# Mapping a nanobody interface on an AsnC-family regulator

## The target surface and the starting contacts

The target is a transcriptional regulator of the AsnC family from Paracoccus, possibly a single domain of the full protein. Members of this family are bacterial proteins that bind DNA and control gene expression. The binder is a nanobody of 112 residues. Structures and binding effects here are all computed, not measured. Both chains are numbered sequentially from their first residue, so the nanobody numbers do not follow an antibody scheme.

Target sequence: MRPVFVQFRCTPGKTYEVAEAIYDREIVSELYSTSGEYDLMAKIYVPDDQDVGKFLSESLFDIPDIRRTLTTMTFKAF

Starting nanobody sequence: EVQLVESGGGLVQAGGSLRLSCVASGIDIEDHVLAWYRQPPGNERDWVATIYGDKTKYADSVKGRFTVSRDNAKNTLYLQMNSLEPEDTATYYCWDRQNEIWGQGTLVTVSS

Predicted structure:
């Protein structure tokens, strides 16, 4: 398991519905609403033997109010 | 640069069928979450269907009548629309979630 950080931009007015849907996928260790260009930030655990892009797409494709994502990979915890 | 270009819209009688195409460039469609939306005249864009790989999901209003599919060799997304109703009249857009890019749209008019 390795952590990645994902920011989500949501359909206006739908941020809490999207947050609930993402949370219900049981892949998120932390989920926050944020200011700026994105509406949500998640810390998501990805299995070490899976492609991050494929894992995230398969887990989240059916949440239509996710309008944009930005995935930040990590290399080292300090 | 990512571009999406829709085609196949037109005038069709109620009960008829139509297939829309969305040709993508700058992405491999098999790696992206892609969707169809529609905007009825004077209304907001409504979600129609989403595809990722072999996984699909449909809005309740079109389930059983519309089928989304892709041809990876042609980098093209399709929307097969059957049993069309006047309420399906809209401009249809394809959309790429990862880049948040829309096509220009293709108009579908369903006459009674």
């Amino acid at each position: 398991m390795r952590p990645v950080f994902v920011q989500f931009r949501c359909t206006p007015g739908k941020t809490y519905e999207v947050a609930e849907a993402i949370y219900d996928r049981e892949i998120v260790s932390e989920l926050y609403s944020t200011s700026g260009e994105y509406d949500l930030m998640a810390k998501i655990y990805v299995p070490d033997d899976q492609d991050v892009g494929k894992f995230l797409s398969e887990s989240l494709f059916d949440i239509p109010d996710i309008r944009r994502t930005l995935t930040t990979m990590t290399f080292k915890a300090f | 640069e990512v571009q999406l270009v829709e085609s196949g819209g037109g005038l069709v009688q109620a009960g008829g069928s139509l297939r829309l195409s969305c040709v993508a460039s700058g992405i491999d469609i098999e790696d992206h979450v892609l969707a169809w939306y529609r905007q009825p005249p004077g209304n907001e864009r409504d979600w129609v269907a989403t595809i990722y790989g072999d996984k699909t999901k449909y809005a309740d209003s079109v389930k059983g009548r519309f089928t989304v599919s892709r041809d990876n060799a042609k980098n093209t997304l399709y929307l097969q629309m059957n049993s069309l109703e006047p309420e399906d009249t809209a401009t249809y857009y394809c959309w790429d979630r990862q880049n948040e890019i829309w096509g220009q749209g293709t108009l579908v008019t369903v006459s009674s």

The nanobody covers a patch of the target built from three kinds of structure. A helix offers Gly53, Lys54, Ser57 and Glu58. Loops supply Lys14, Phe61, Asp62, Pro64, Asp65 and Ile66, and strands contribute Arg9, Arg67, Arg68 and Thr69. The surface is therefore mixed: a greasy area around Phe61, Pro64 and Ile66, acidic groups close by, and a strongly basic edge formed by the arginines.

In the starting model, CDR1 and CDR2 of the nanobody lay over the helix and Phe61. Val33 and Tyr52 both touched Ser57 and Phe61, with Tyr52 also reaching Glu58. Thr50 sat against Phe61, Lys55 against Glu58 and Phe61, and Lys57 against Asp62. CDR3 covered the other side. Trp95 lay on Arg67, Arg97 reached into the loop, Gln98 hydrogen-bonded to Ser57, and Glu100 formed a salt bridge with Arg9 while resting on Arg67 and Arg68. From the framework, Trp47 touched Pro64, and the Tyr37 side chain hydrogen-bonded to that residue's backbone.

## Position 97 in CDR3, and neighbors in CDR1 and CDR2

The first mutant carried R97V. In the template, the nanobody's Arg97 side chain hydrogen-bonded to the target backbone at Leu60, Phe61, Ile63 and Ile66, and it also lay against the side chains of Phe61 and Ile66. The mutant scored far below the template, which was kept. The model gave no trustworthy placement, so new contacts cannot be described. A likely reason is that valine, short and nonpolar, offers nothing polar to a stretch of exposed backbone.

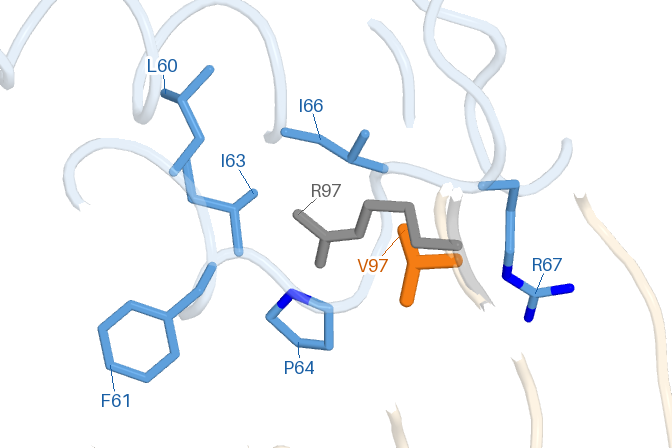
R97V in CDR3, with the old side chain gray, the new one orange and target residues Leu60, Phe61, Ile63, Pro64, Ile66 and Arg67 blue; the variant is laid onto the earlier design's pose. In every panel, a dashed line is a polar contact in that particular model; only those that persist from model to model count as bonds in the text.

The next mutant combined V33P in CDR1 with Y52L in CDR2. Val33 had touched Ser57 and Phe61 of the target, and Tyr52 had covered the same two residues plus Glu58. The pair came out far behind in the prediction, and the template stayed in place. Again the model did not settle on a reliable arrangement. Proline may have disturbed the loop, since it restricts the backbone, but the two mutations were made together and the loss cannot be divided between them.

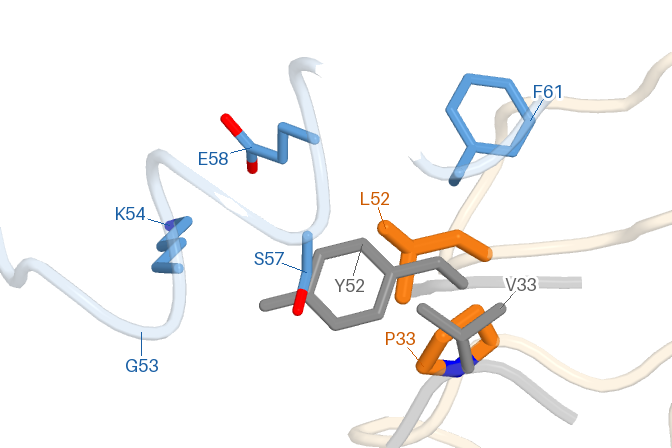
V33P and Y52L, shown with target residues Gly53, Lys54, Ser57, Glu58 and Phe61.

R97Y then put an aromatic side chain where Arg97 had made its backbone hydrogen bonds and its contacts with Phe61 and Ile66. This mutant, too, was predicted to weaken binding greatly, and the template did not change. No dependable interface was modelled. Tyrosine keeps a polar group, so polarity alone does not account for the result; its rigid, bulky ring may simply suit this spot less well than a slender, flexible chain.

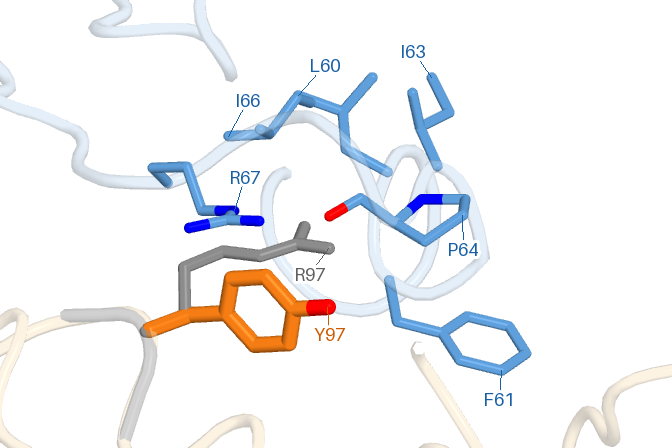
R97Y, laid onto the earlier design's pose, with target residues Leu60, Phe61, Ile63, Pro64, Ile66 and Arg67.

Another mutant paired R97Y with K57L. Lys57, in CDR2, had lain against the target's Asp62, an oppositely charged neighbor, while Arg97 held the same loop contacts as before. The double mutant scored far below the template, which was retained. With no reliable pose, its contacts remain unknown. Since R97Y had fared just as badly alone, this result says little about leucine at position 57.

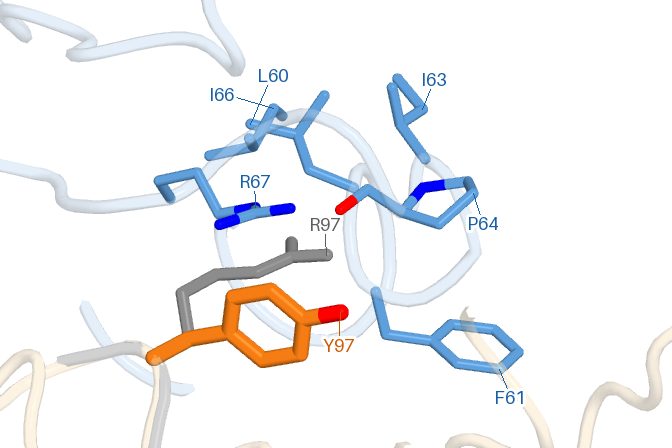
R97Y from the mutant that also carried K57L, laid onto the earlier design's pose, with target residues Leu60, Phe61, Ile63, Pro64, Ile66 and Arg67.

## Positions 50, 33 and 95 around Phe61 and Arg67

T50A shortened a CDR2 side chain that had rested on Phe61 of the target. This mutant came out ahead in the prediction and became the new template. Ala50 kept only a slight contact with Phe61, while the nanobody's Lys57 now reached that ring and Gln98 lost its hydrogen bond to Ser57. Alanine is smaller and less polar than threonine, which may suit a position facing an aromatic ring at close quarters.

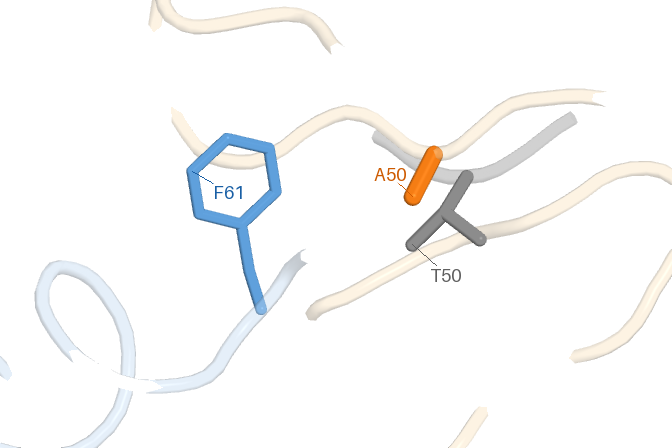
T50A in CDR2, shown with target residue Phe61.

Two mutations followed together on that template: V33I in CDR1 and W95F in CDR3. Val33 had been touching Ser57 and Phe61, and Trp95 had been lying on Arg67. The double mutant was predicted to strengthen binding, and both changes were carried forward. Ile33 and Phe95 kept the target contacts of the residues they replaced, although Tyr37 lost its hydrogen bond to the Pro64 backbone and Tyr52 its contact with Lys54. Isoleucine adds some greasy surface near Phe61, and phenylalanine keeps an aromatic ring by Arg67; how much each contributed is unresolved.

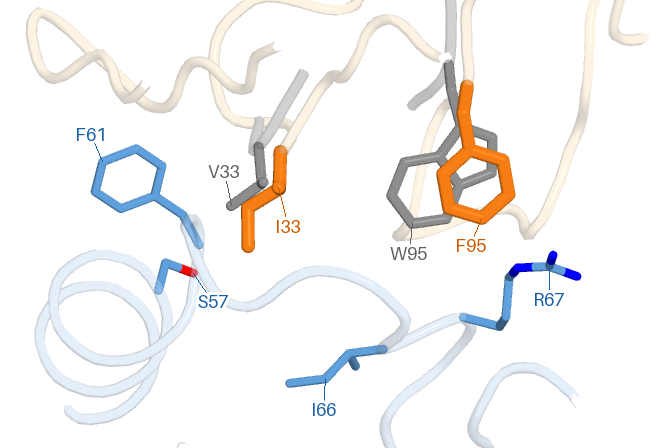
V33I and W95F, shown with target residues Ser57, Phe61, Ile66 and Arg67.

The following mutant joined A50V to F95L. In the template, Ala50 lay on Phe61 and Phe95 on Arg67. The pair scored below the template, which therefore stood. Val50 still touched Phe61, but Leu95 made only light contact with Ile66 and Arg67. Elsewhere, Arg97 gained a contact with Arg67 and lost its hydrogen bond to the Ile66 backbone, Lys55 left Glu58, and Lys57 left Phe61. The missing aromatic ring at position 95 may have mattered, but this mutant alone cannot separate that from the bulkier residue at 50.

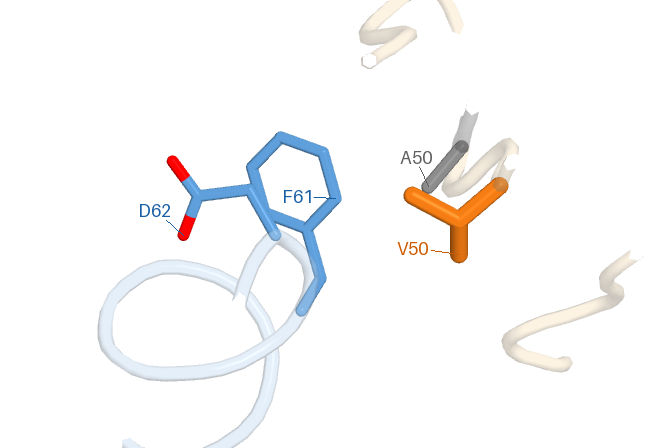
A50V from the mutant that also carried F95L, shown with target residues Phe61 and Asp62.

## Along CDR2, from position 50 to 57

I51F enlarged a CDR2 residue whose contact with the target was slight, a light touch on Phe61. The mutant came out behind in the prediction, leaving the template as it was. Phe51 met Phe61 just as lightly, so the contacts do not explain the loss. The larger aromatic side chain might be harder to accommodate within the nanobody itself.

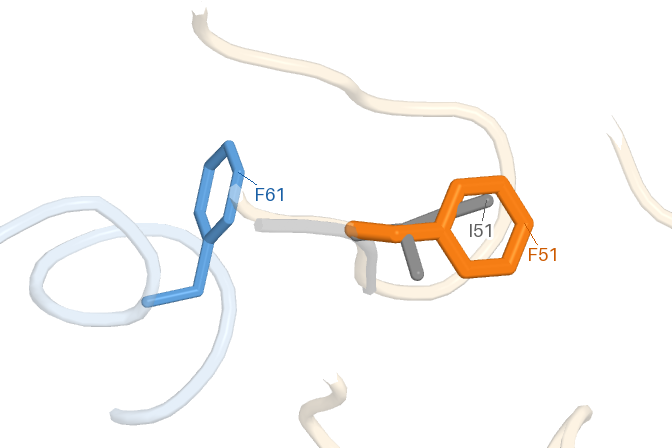
I51F, shown with target residue Phe61.

K57G removed an entire side chain, one that by now touched both Phe61 and Asp62 on the target. The mutant scored above the template and replaced it. Gly57 retained only faint contact with the same two residues. On contacts alone a loss would have seemed more natural, given the lysine's acidic neighbor, so the interface does not explain the gain; one possibility is that a long, flexible chain was costly to hold in place.

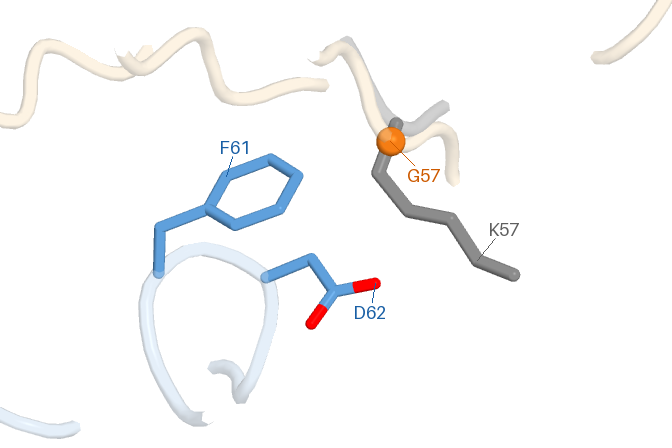
K57G, shown with target residues Phe61 and Asp62.

At position 50, A50Y replaced the small alanine resting on Phe61 with a large aromatic residue. It was predicted to weaken binding drastically, and the template was kept. The model no longer gave a believable interface. Size is the plainest candidate for the cause, since tyrosine is much larger than the alanine it displaced.

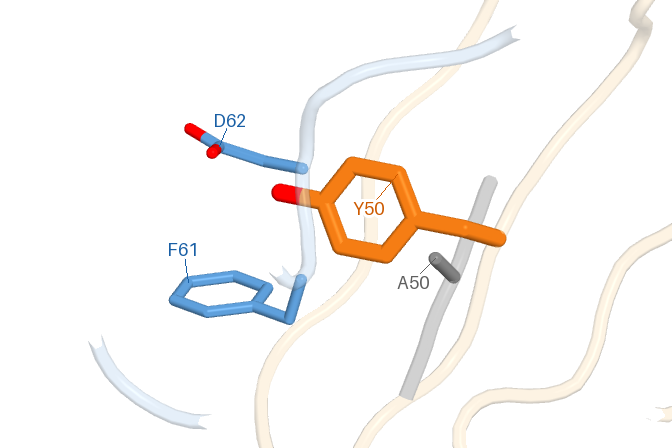
A50Y, shown with target residues Phe61 and Asp62.

T56G trimmed another CDR2 residue, one that had only grazed Phe61. The mutant ranked level with the template, so the mutation was not carried forward. Gly56 made the same faint contact. The threonine side chain probably contributes little here.

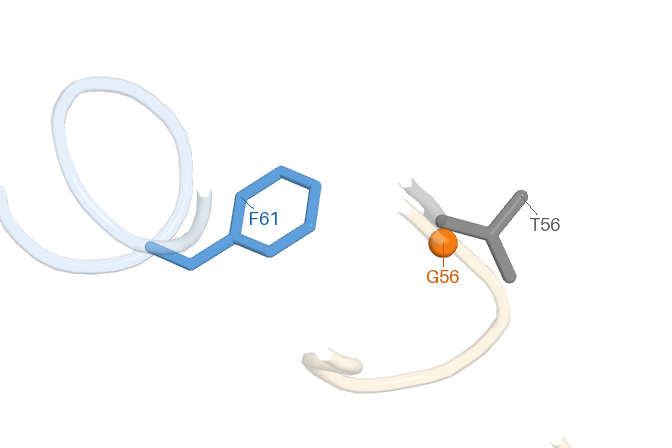
T56G, shown with target residue Phe61.

Y52L tested leucine on its own at a position where tyrosine covered Ser57, Glu58 and Phe61. The mutant was predicted to bind less well than the template, which remained in use. Leu52 touched all three target residues, so the list of contacts does not account for the drop. What leucine lacks is the aromatic ring and its hydroxyl group, and either could matter beside a phenylalanine and a polar helix.

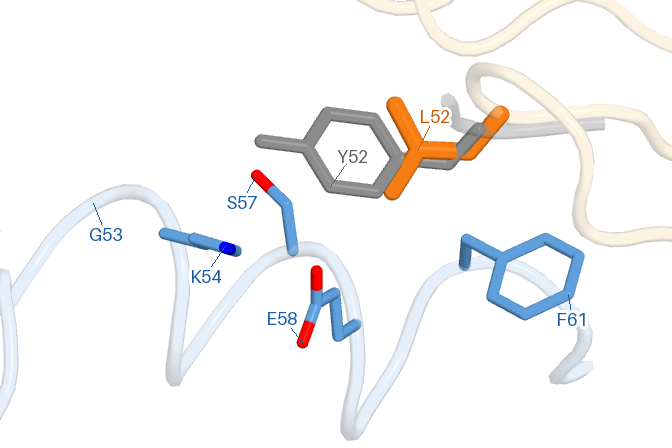
Y52L, shown with target residues Gly53, Lys54, Ser57, Glu58 and Phe61.

## CDR3 against the arginine edge

E100I replaced the acidic residue of CDR3 that formed salt bridges with the target's Arg9 and Arg68 and lay against Arg67. The mutant fell far behind in the prediction, and the template held. Ile100 kept contact only with Arg68, while Arg97 lost its hydrogen bonds to the backbone of Leu60 and Ile63 and its contact with Phe61. The likely reason is charge: isoleucine cannot offset a cluster of arginines.

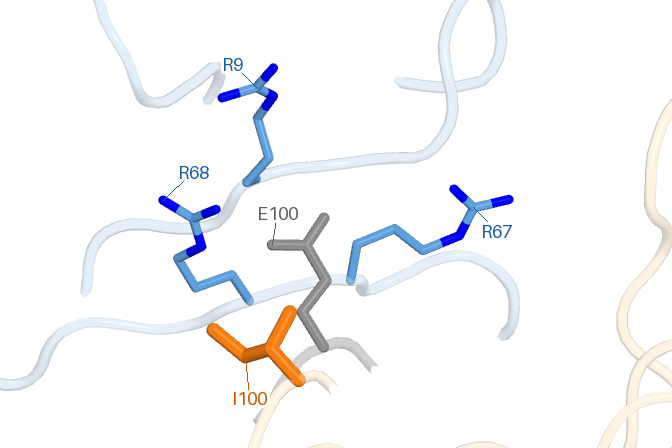
E100I, shown with target residues Arg9, Arg67 and Arg68.

E100Q kept nearly the size and shape of the glutamate while removing its negative charge from the same salt bridges. This mutant also scored far below the template, which was not replaced. The Gln100 side chain hydrogen-bonded to the backbone of Arg67 and rested on Arg68, but Tyr37 lost its hydrogen bond to the Asp65 backbone, Phe95 its contact with Arg67, and Arg97 its bond to the Leu60 backbone. Because glutamine is still polar, the result points more directly to the lost charge.

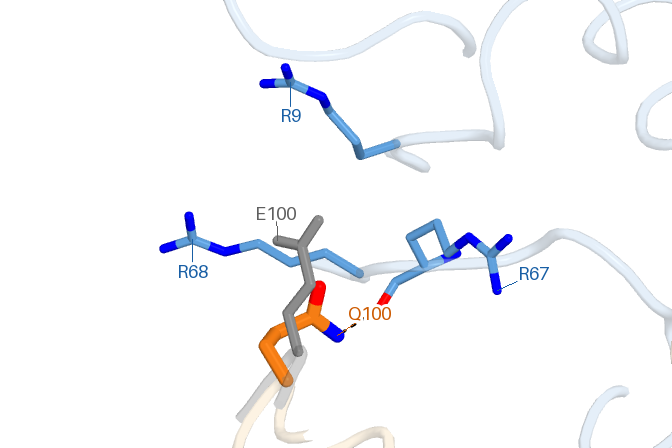
E100Q, shown with target residues Arg9, Arg67 and Arg68.

R97Q brought a neutral polar side chain to the position where Arg97 still hydrogen-bonded to the backbone of Leu60, Phe61, Ile63 and Ile66 and touched Phe61 and Ile66. The mutant came out ahead in the prediction and became the template. Its listed contacts shrank to one, with Ile66, so the gain did not come from a richer set of interactions. Glutamine is polar, unlike valine, and slender, unlike tyrosine, and it avoids the cost of burying arginine's charge; that combination may be what helped.

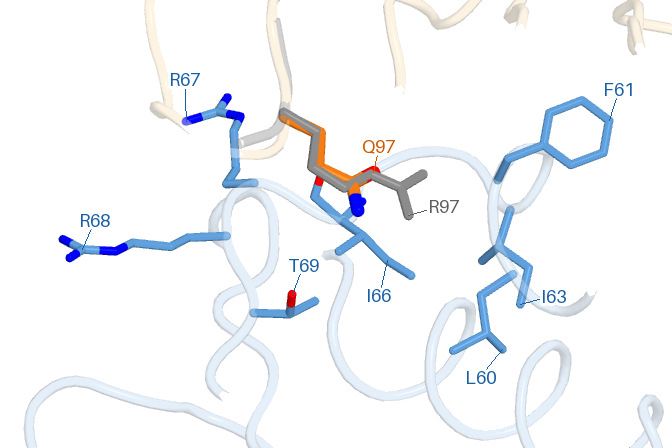
R97Q, shown with target residues Leu60, Phe61, Ile63, Ile66, Arg67, Arg68 and Thr69.

F95L then isolated the change at position 95, where phenylalanine lay on the target's Arg67. The mutant scored below the template, which was left unchanged. Leu95 made only light contact with Ile66 and Arg67, even though Gln97 gained a contact with Arg67. An aromatic ring pairs favorably with an arginine side chain, and leucine cannot supply one.

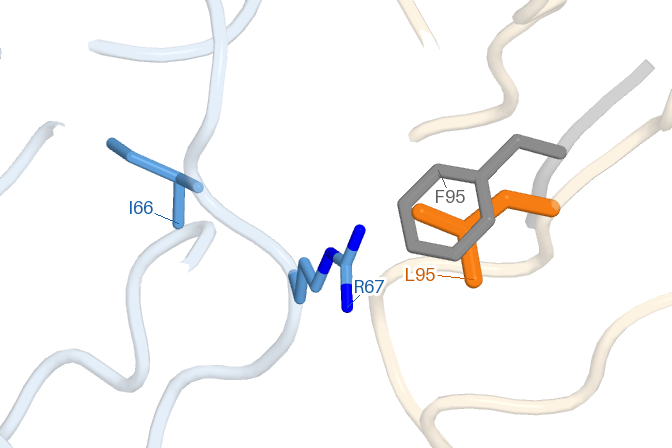
F95L, shown with target residues Ile66 and Arg67.

## Position 52 over the helix

Y52I placed a branched aliphatic residue where Tyr52 touched Ser57, Glu58 and Phe61. It was predicted to weaken binding severely, and the template stayed. Ile52 still reached Ser57 and Phe61 but no longer met Glu58. As with leucine, the aromatic ring and hydroxyl were gone, and isoleucine covered less of the helix.

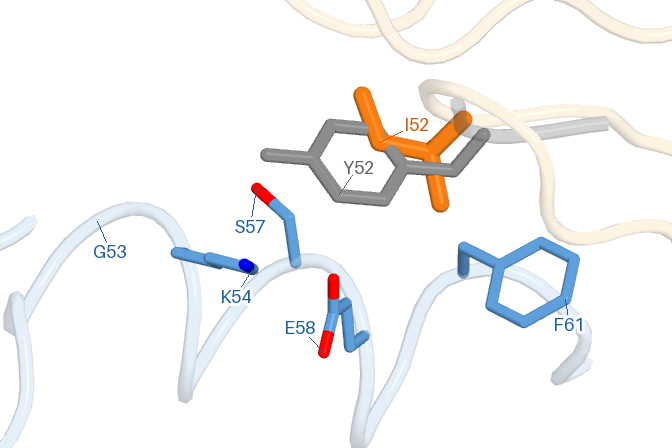
Y52I, shown with target residues Gly53, Lys54, Ser57, Glu58 and Phe61.

Y52T offered a hydroxyl group on a much smaller side chain in place of the same tyrosine contacts. This mutant, too, ranked far below the template, which was retained. Thr52 touched Phe61 alone. A hydroxyl without the ring behind it was evidently not enough in the model, probably because threonine is too small to span the site.

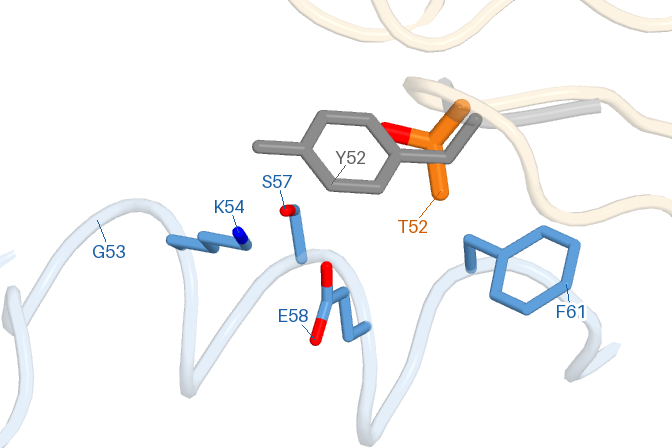
Y52T, shown with target residues Gly53, Lys54, Ser57, Glu58 and Phe61.

Y52I and E100I were also combined, altering the tyrosine over the helix and the glutamate that bridged to Arg9 and rested on Arg67 and Arg68. The double mutant came out far behind, and the template was unchanged. No reliable pose emerged, so no contacts can be compared. Each mutation had been strongly unfavorable on its own, and the joint result fits that pattern without showing how the two interact.

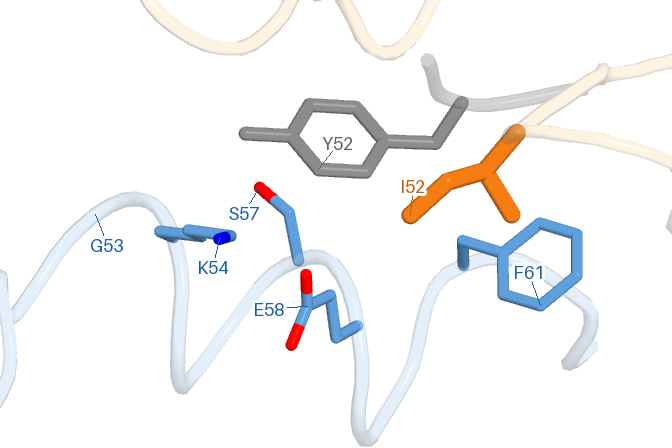
Y52I from the mutant that also carried E100I, shown with target residues Gly53, Lys54, Ser57, Glu58 and Phe61.

## The final interface and what this target wants

The best design overall was the template that gained R97Q. It differs from the start by V33I, T50A, K57G, W95F and R97Q, and it scores far above the starting design in the prediction.

Final nanobody sequence: EVQLVESGGGLVQAGGSLRLSCVASGIDIEDHILAWYRQPPGNERDWVAAIYGDKTGYADSVKGRFTVSRDNAKNTLYLQMNSLEPEDTATYYCFDQQNEIWGQGTLVTVSS

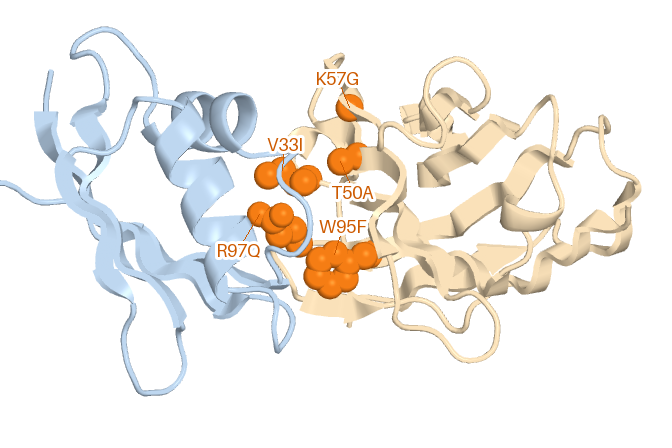
The whole final complex, with the target pale blue, the nanobody pale orange, and the side chains that differ from the start shown as orange spheres.

In this model, which was predicted with confidence, Ile33, Ala50, Tyr52 and Lys55 gather around the target's Phe61, with Tyr52 also covering Ser57 and Glu58. Phe95, Glu100 and the framework's Trp102 meet Arg67, Gln97 touches Ile66, and Trp47 rests on Asp62 and Pro64.

The predictions favor an acidic residue at position 100, facing Arg9, Arg67 and Arg68. Both neutral replacements tried there alone lost heavily, including glutamine, which is close to glutamate in size. They also favor tyrosine at position 52. Leucine did less harm than isoleucine or threonine, but none matched it, and without a phenylalanine variant the roles of ring and hydroxyl cannot be separated.

At position 95, an aromatic residue over Arg67 is favored. Leucine was worse when tested alone, whereas the preference for phenylalanine over tryptophan rests on a mutant that also changed position 33. Isoleucine at 33 is promising with the same reservation, and proline there was seen only alongside Y52L.

Near Phe61, position 50 appears to want a small residue: alanine improved on threonine, and tyrosine was strongly unfavorable. Valine's part in its paired loss is unclear. Glycine is favored over lysine at 57, while 56 tolerates glycine without benefit, and enlarging Ile51 is best avoided. At 97, neutral, polar glutamine is favored over arginine, whereas valine and tyrosine did badly, though those two were tested on the starting design.

The broader lesson is that counting contacts can mislead. Two of the favored mutations, K57G and R97Q, reduced the contacts made at their own positions, and Y52L kept all of its contacts yet still fell behind. For this target, the predictions reward a well-placed negative charge and well-placed aromatic rings, with small or neutral residues in several of the positions between them.